The target is a DUF2007 domain-containing protein from Flavobacteriaceae: MTDSNFIKVYTGNFAVVKRIAIELNALDINPIIKDQSESAILGGFGGTLAPDFQEVFVHEDELERATEIINKVTKELKS

The starting binder is an antibody Fv, numbered sequentially along each chain: VH: QVQLQQSGTELKKPGASVKISCKATGYNYPYKTAEWIKQRPGHGLEWIGEIIPPTDNENYNENFKGKATFTANTSSNTVYMQLSSLTSEDSAVYYCAREMAKTYEKYWGQGTLVTVSA VL: DIVMTQSQKFMSTSVGDRVSVTCKASQNVGNYLAWYQEKPGQSPKTLIYSATNRHSGVPDRFTGSASGTDFTLTITNVQSEDLAEYFCQQLSVLPYTFGGGTKLEIK

Co-folded model of the target and the binder:
């Protein structure tokens, strides 16, 4: 699969991204997560706090299902 | 062939708002992330933020929170930026860009000049 | 925020020369670095993505390279149409900050 077959679907807080990833995995969707943390380099041992932002990518064939899950999760967190 | 067409030049008075459009053509471009960039002489290029059209997820540079608001219309392959409570500091050229996912290779719009004067 | 420093604001060169525009990141950005060219009266266009990859249609006289947090755009056999301002941008950590720009003048 090339980069052109992937779509970014979310950028945001590590805790929210973790929840999104769990929900996607429950549907057998394995997203790609880009970690934006400078502190991951400096404090790269377990227990280091995650960065403020991570990016979530899914394959274009998974986009519709992934979008529904992400919208559900983010709506629940806003309410 | 990726093309980004932005709406035309805007002349506004202080306190007004403006909405800039950016229409793209191309495969998956309704869903590709859009970025907005401000350019003023002496201030270089400033990243305003992004909108992620599949989920309408928006992320803003802290300096532009409350100033810029993004929306997307995937059926028309268009993204929008609204600037509120305009001041002379908002006079600039504004670019949209659309990017490839993991490489961030981006395609730029032609720019929209906004001039705010009393 | 990651600060991207282009230490040379202005550079002057001649047709046929080799010139290097530099950009330094304040922290590790991996290869998430792009170079843009803005010619007078035109919008920016992408020259290099992922630190070293040329965008489609960019002549091979434009080369991107990286060493740690130091990034270089090298232009060989400079042409008169290379008169432009060159910007780097890091795409590793929000906000995706730009370098201050380097204006290349051709004698």
């Amino acid at each position: 699969m090339t980069d052109s077959n992937f779509i970014k679907v979310y950028t945001g807080n590590f805790a929210v991204v973790k929840r999104i990833a769990i929900e996607l995995n429950a549907l057998d969707i394995n997203p790609i997560i880009k970690d934006q943390s400078e502190s991951a380099i400096l404090g790269g041992f377990g227990g280091t706090l995650a960065p403020d932002f991570q990016e979530v990518f899914v394959h274009e064939d998974e986009l519709e299902r992934a979008t529904e899950i992400i919208n559900k999760v983010t709506k629940e967190l806003k309410s | 062939q990726v093309q980004l067409q932005q709406s035309g030049t805007e002349l506004k008075k202080p306190g007004a708002s403006v909405k800039i459009s950016c229409k793209a053509t191309g495969y998956n471009y309704p869903y590709k992330t859009a970025e907005w960039i401000k350019q003023r002489p002496g201030h270089g290029l400033e990243w305003i933020g992004e909108i992620i059209p599949p989920t309408d997820n928006e992320n803003y540079n802290e300096n532009f929170k409350g100033k810029a608001t993004f929306t997307a219309n995937t059926s028309s392959n268009t993204v929008y930026m609204q600037l509120s409570s305009l001041t002379s500091e908002d006079s600039a050229v504004y670019y949209c860009a659309r990017e490839m996912a993991k490489t961030y290779e981006k395609y730029w719009g032609q720019g929209t000049l906004v001039t705010v004067s009393a | 925020d990651i600060v991207m420093t282009q230490s040379q604001k202005f550079m002057s060169t001649s047709v046929g020369d080799r010139v290097s525009v530099t950009c330094k990141a304040s922290q590790n950005v991996g290869n998430y670095l792009a170079w843009y060219q803005e010619k007078p009266g035109q919008s920016p266009k992408t020259l290099i993505y992922s630190a070293t990859n040329r965008h489609s249609g960019v002549p091979d006289r434009f080369t991107g390279s990286a060493s740690g947090t130091d990034f270089t755009l090298t232009i060989t056999n400079v042409q008169s149409e290379d008169l432009a301002e060159y910007f780097c941008q890091q795409l590793s950590v929000l906000p995706y900050t730009f370098g201050g720009g380097t204006k290349l003048e051709i004698k």

The site spans the target's strand residues Phe6 to Thr11, Ile32, Lys34, Phe53, Glu55 and Phe57, with a nearby loop and helices at its edges. Binder residues are marked VH or VL, and all others belong to the target. Every structure and binding effect here is inferred by computation, not observed.

What happens when VH Ile52 changes to Phe? In CDR-H2, the isoleucine lies against Lys8, Val9, Tyr10 and Thr11. The mutation is predicted to boost binding and is carried forward. Phenylalanine concentrates on Val9, while VH Pro54 and VH Thr55 leave Leu63 and Val9, respectively, and reach Asn71. The larger ring may cover a hydrophobic patch while reseating the loop against the helix.

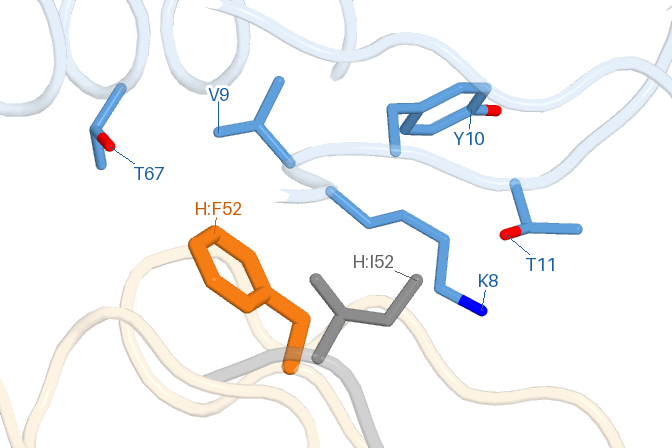
VH Ile52 to Phe near Lys8 to Thr11 and Thr67, with the old side chain gray, the new one orange and target residues blue. Each close-up shows one of several predicted models, with close polar atoms joined by dashes; some don't hold up in repeat predictions, and the text doesn't count them.

How does VH Met100 to Asn fare together with VL Leu94 to Ile? The CDR-H3 methionine grazes Ile7, and the CDR-L3 leucine rests on Phe53. The pair is computed to be unfavorable against the best design so far. Both contacts persist and VL Asn28 reaches Ser39, so the contacts offer no clear explanation.

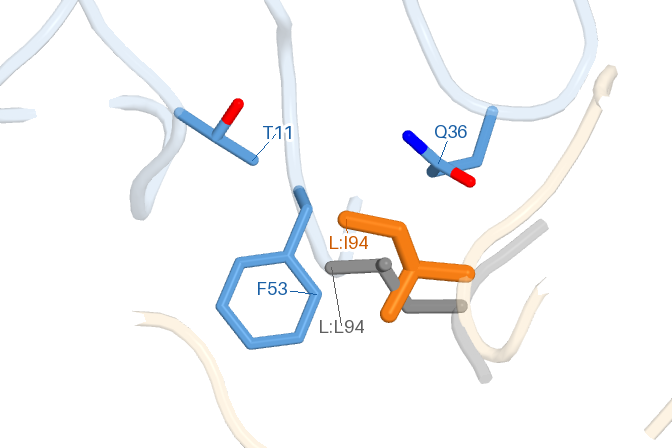
VL Leu94 to Ile, with Thr11, Gln36 and Phe53.

What does VL Leu94 to Ile do alone? This trial again replaces the leucine beside Phe53, and it is predicted to diminish binding. Isoleucine makes a backbone hydrogen bond to Gln36 but no longer packs against Phe53. Since that packing survives in the previous trial, its loss cannot explain both results. Branching next to the backbone may simply suit this loop less well.

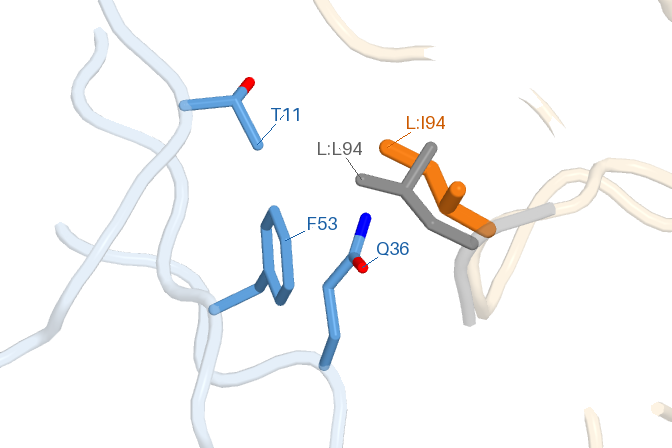
VL Leu94 to Ile as a single mutation, beside Thr11, Gln36 and Phe53.

What follows from VH Thr103 to Ala? This CDR-H3 threonine leans on Asp3. The mutation is computed to be strongly unfavorable, and the complex has no reliable modelled arrangement. One small contact hardly explains so much, so threonine may also help shape the loop.

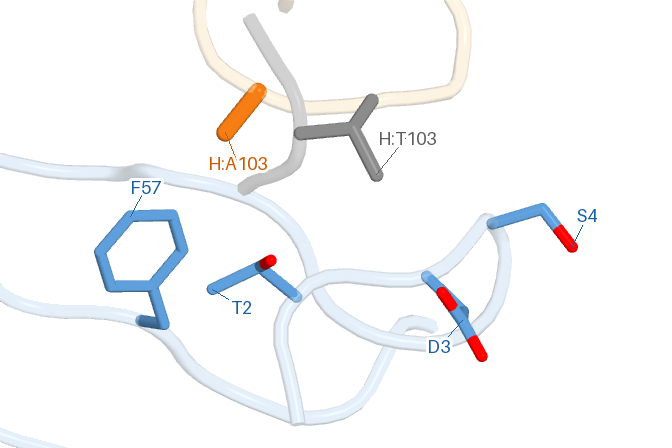
VH Thr103 to Ala, with Thr2, Asp3, Ser4 and Phe57.

What is the effect of VL Asn53 to Thr? The asparagine sits in CDR-L2 and makes no lasting contact with the target. Predicted binding is essentially unchanged, and the mutation is not kept. Threonine also stays clear of the target, which probably explains the indifference.

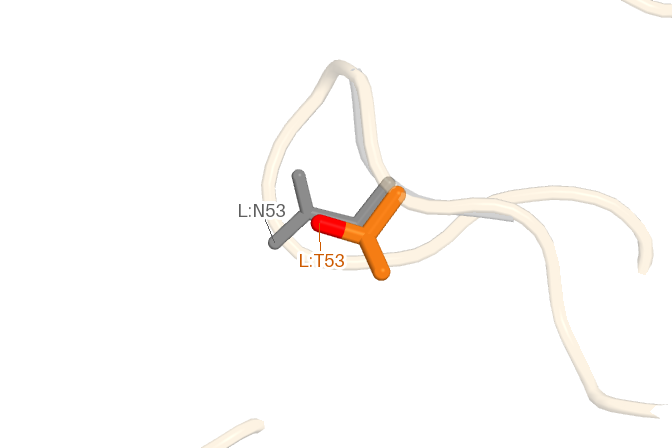
VL Asn53 to Thr, with no target residue near enough to draw.

What if VH Lys102 to Val is paired with VL Gln27 to Leu? The CDR-H3 lysine forms a salt bridge with Asp3, shares backbone hydrogen bonds with Asp3 and Phe6, and packs against both, along with Ile32 and Phe57. The CDR-L1 glutamine only brushes Ala40. Together the mutations are predicted to diminish binding sharply, leaving the binder's placement uncertain. Valine lacks lysine's reach and charge, making it the likelier cause, though the trial does not separate the two.

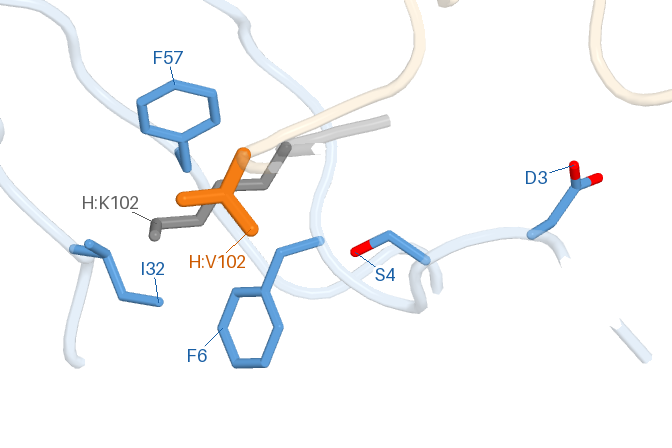
VH Lys102 to Val, with Asp3, Ser4, Phe6, Ile32 and Phe57.

How do VH Pro54 to Ala and VH Tyr104 to Ile work together? The proline's backbone hydrogen-bonds to Asn71, while the CDR-H3 tyrosine both hydrogen-bonds to and lies against Lys34 and Glu55. The combination is computed to be highly unfavorable, and no trustworthy pose emerges. Isoleucine has no hydroxyl for those charged partners, and alanine may loosen CDR-H2. Either could contribute.

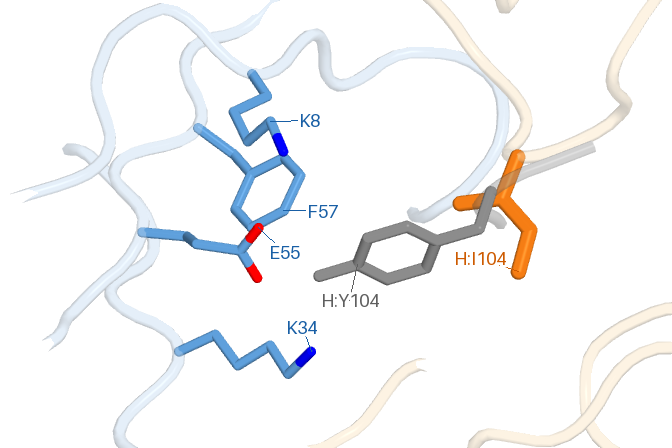
VH Tyr104 to Ile, with the variant laid onto the earlier pose, near Lys8, Lys34, Glu55 and Phe57.

What comes of VH Asn59 to Lys? The CDR-H2 asparagine touches Thr11 and hydrogen-bonds to its backbone. This mutation is predicted to diminish binding. Lysine keeps both interactions, but VH Glu50 loses its own hydrogen bond to Thr11. The longer, charged side chain may disturb this compact polar network.

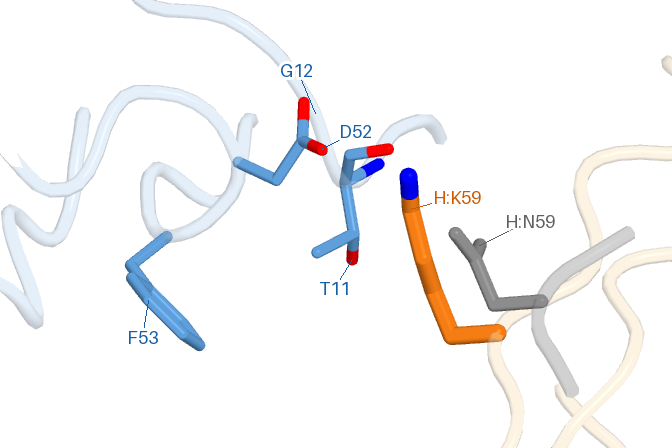
VH Asn59 to Lys, with Thr11, Gly12, Asp52 and Phe53.

What about VH Lys32 to Thr with VH Lys102 to Asn? The first lysine, in CDR-H1, skims Ile7, and the second engages Asp3, Phe6, Ile32 and Phe57. The pair is computed to be very unfavorable. Threonine makes no stable contact, and asparagine only grazes Ser4 and Phe6. VH Thr33 also leaves Lys8, and VH Glu50 loses its bond to Thr11, suggesting that the disturbance spreads across the interface.

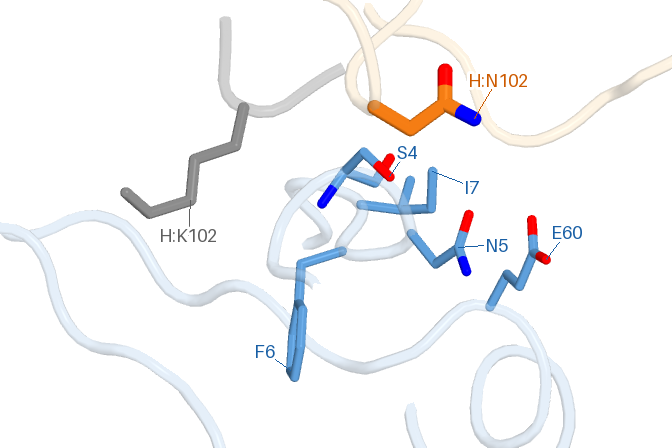
VH Lys102 to Asn, with the old binder laid onto the new pose, near Ser4, Asn5, Phe6, Ile7 and Glu60.

What happens with VH Glu99 to Leu? This CDR-H3 glutamate forms a salt bridge with Lys8. The mutation is predicted to boost binding and joins VH Phe52 in the best design so far. Leucine touches Lys8 only lightly, so new packing explains little. VH Glu50 also pairs with Lys8, and a second acid may cost more to strip of water than its salt bridge repays.

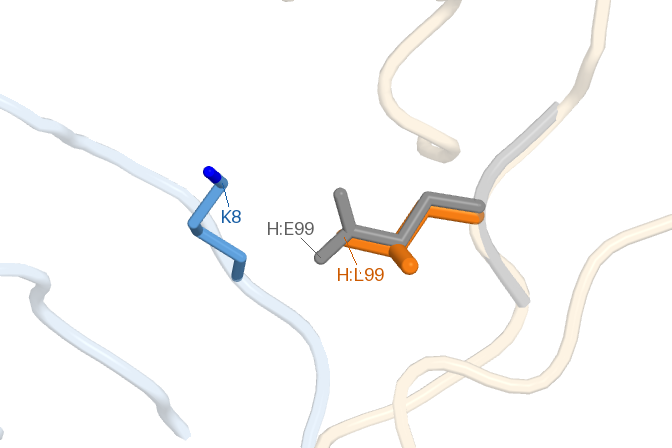
VH Glu99 to Leu beside Lys8.

How does VH Pro30 to Lys fare alongside VL Ser92 to Lys? The CDR-H1 proline has no regular target contact, and the CDR-L3 serine bonds to Lys34 through its backbone. The pair is computed to be favorable, and both mutations are carried forward. VH Lys30 stays off the target, while VL Lys92 keeps the Lys34 bond and adds one to the backbone of Asp35. That bond, or extra positive charge near an acidic target, may help, but neither mutation is tested alone.

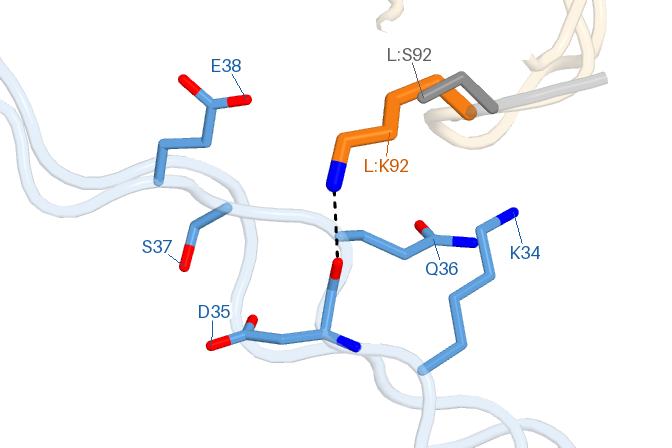
VL Ser92 to Lys, with Lys34, Asp35, Gln36, Ser37 and Glu38.

What follows from VH Thr103 to His plus VH Tyr104 to Thr? The threonine touches Asp3, and the tyrosine bonds to Lys34 and Glu55 while also resting on Phe57. This trial is predicted to diminish binding greatly. Histidine settles against Phe57, the new threonine finds no steady partner, VH Lys102 loses its salt bridge, and VH Leu99 leaves Lys8. Threonine is probably too short to replace tyrosine, though histidine may also distort the loop.

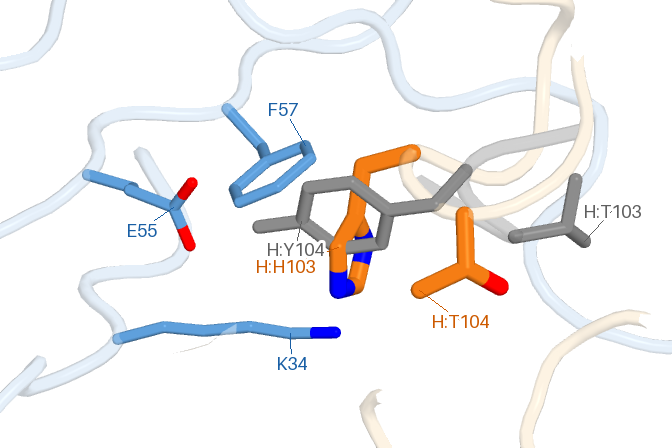
VH Thr103 to His and VH Tyr104 to Thr, with the old binder laid onto the new pose, near Lys34, Glu55 and Phe57.

What does VH Pro54 to His do? The proline now rests on Thr67 as well as bonding to Asn71. The mutation is computed to be unfavorable. Histidine keeps the backbone bond but loses Thr67, and VH Thr33 leaves Lys8. Although VH Phe52 gains Lys8 and Tyr10, and VH Lys32 gains Ile7, these contacts apparently cannot make up for proline's fit and rigidity.

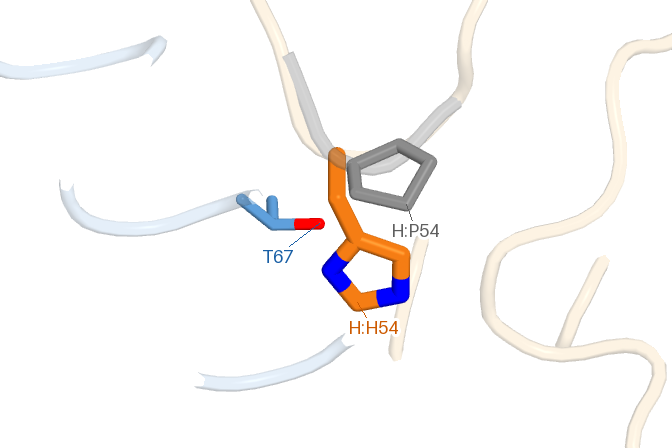
VH Pro54 to His beside Thr67.

What is the effect of VL Asn28 to Tyr? This CDR-L1 asparagine has no consistent contact with the target. The mutation is computed to be about neutral and is left out. Tyrosine just reaches Ser39, probably too glancing a contact to matter.

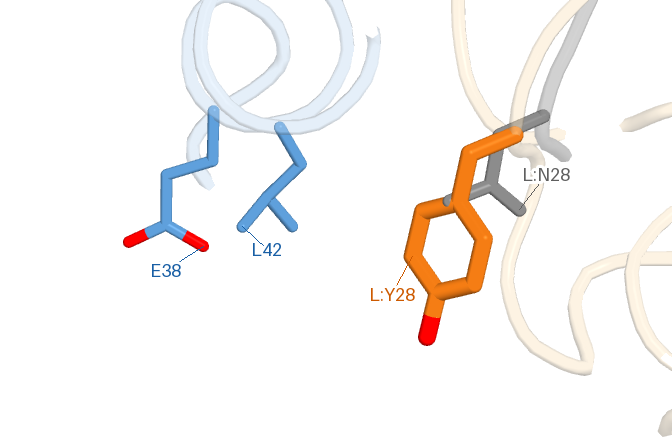
VL Asn28 to Tyr, with Glu38 and Leu42.

What does VH Lys102 to Asn do alone? The lysine still holds its Asp3 salt bridge, its backbone bonds, and its packing against Phe6, Ile32 and Phe57. The mutation is predicted to diminish binding. Asparagine retains Phe6 and Phe57 but loses Asp3 and Ile32. VH Thr103 also leaves Asp3, while VL Leu94 gains packing on Gln36. Length and charge both seem useful here. The larger predicted loss in the earlier pairing may reflect VH Lys32 to Thr or the different parent design.

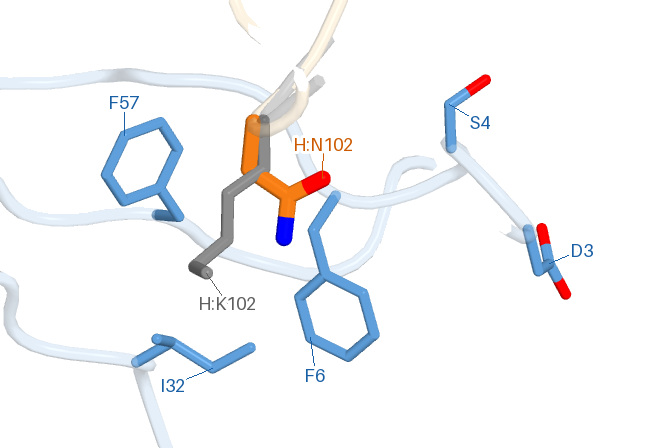
VH Lys102 to Asn, with Asp3, Ser4, Phe6, Ile32 and Phe57.

The best design overall combines VH Pro30 to Lys, VH Ile52 to Phe, VH Glu99 to Leu and VL Ser92 to Lys. It is predicted to bind far better than the start, with a confidently modelled interface: VH: QVQLQQSGTELKKPGASVKISCKATGYNYKYKTAEWIKQRPGHGLEWIGEIFPPTDNENYNENFKGKATFTANTSSNTVYMQLSSLTSEDSAVYYCARLMAKTYEKYWGQGTLVTVSA VL: DIVMTQSQKFMSTSVGDRVSVTCKASQNVGNYLAWYQEKPGQSPKTLIYSATNRHSGVPDRFTGSASGTDFTLTITNVQSEDLAEYFCQQLKVLPYTFGGGTKLEIK

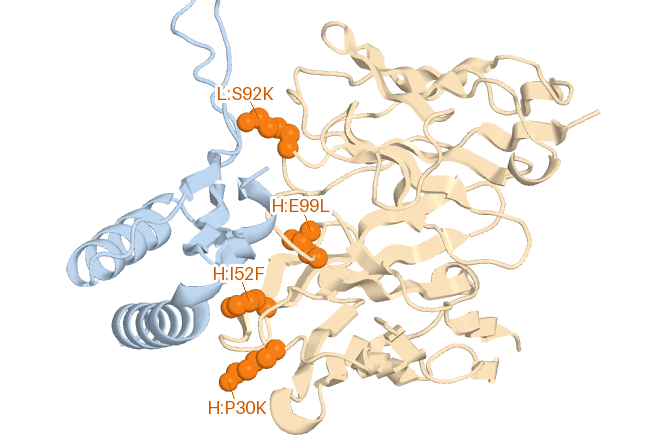
The final complex, with the target pale blue, the binder pale orange and side chains that differ from the start as orange spheres.

For this target, the predictions favor a CDR-H3 with a long, positive side chain at VH 102 to span Phe6, Ile32, Phe57 and Asp3, followed by threonine at VH 103. They also support tyrosine at VH 104 for Lys34 and Glu55, although it is only ever replaced alongside another mutation. Near Lys8, they prefer leucine at VH 99, with VH Glu50 supplying the salt bridge.

In CDR-H2, the favored residues are an aromatic ring at VH 52 over Val9, proline at VH 54 against the helix, and a compact asparagine at VH 59 for Thr11. In CDR-L3, leucine suits VL 94 beside Phe53, and lysine at VL 92 is favored in combination with VH Lys30. The predictions argue against shrinking VH 102 to 104, or placing histidine at VH 54, lysine at VH 59 or isoleucine at VL 94. The peripheral mutations at VL 28 and VL 53 make little computed difference.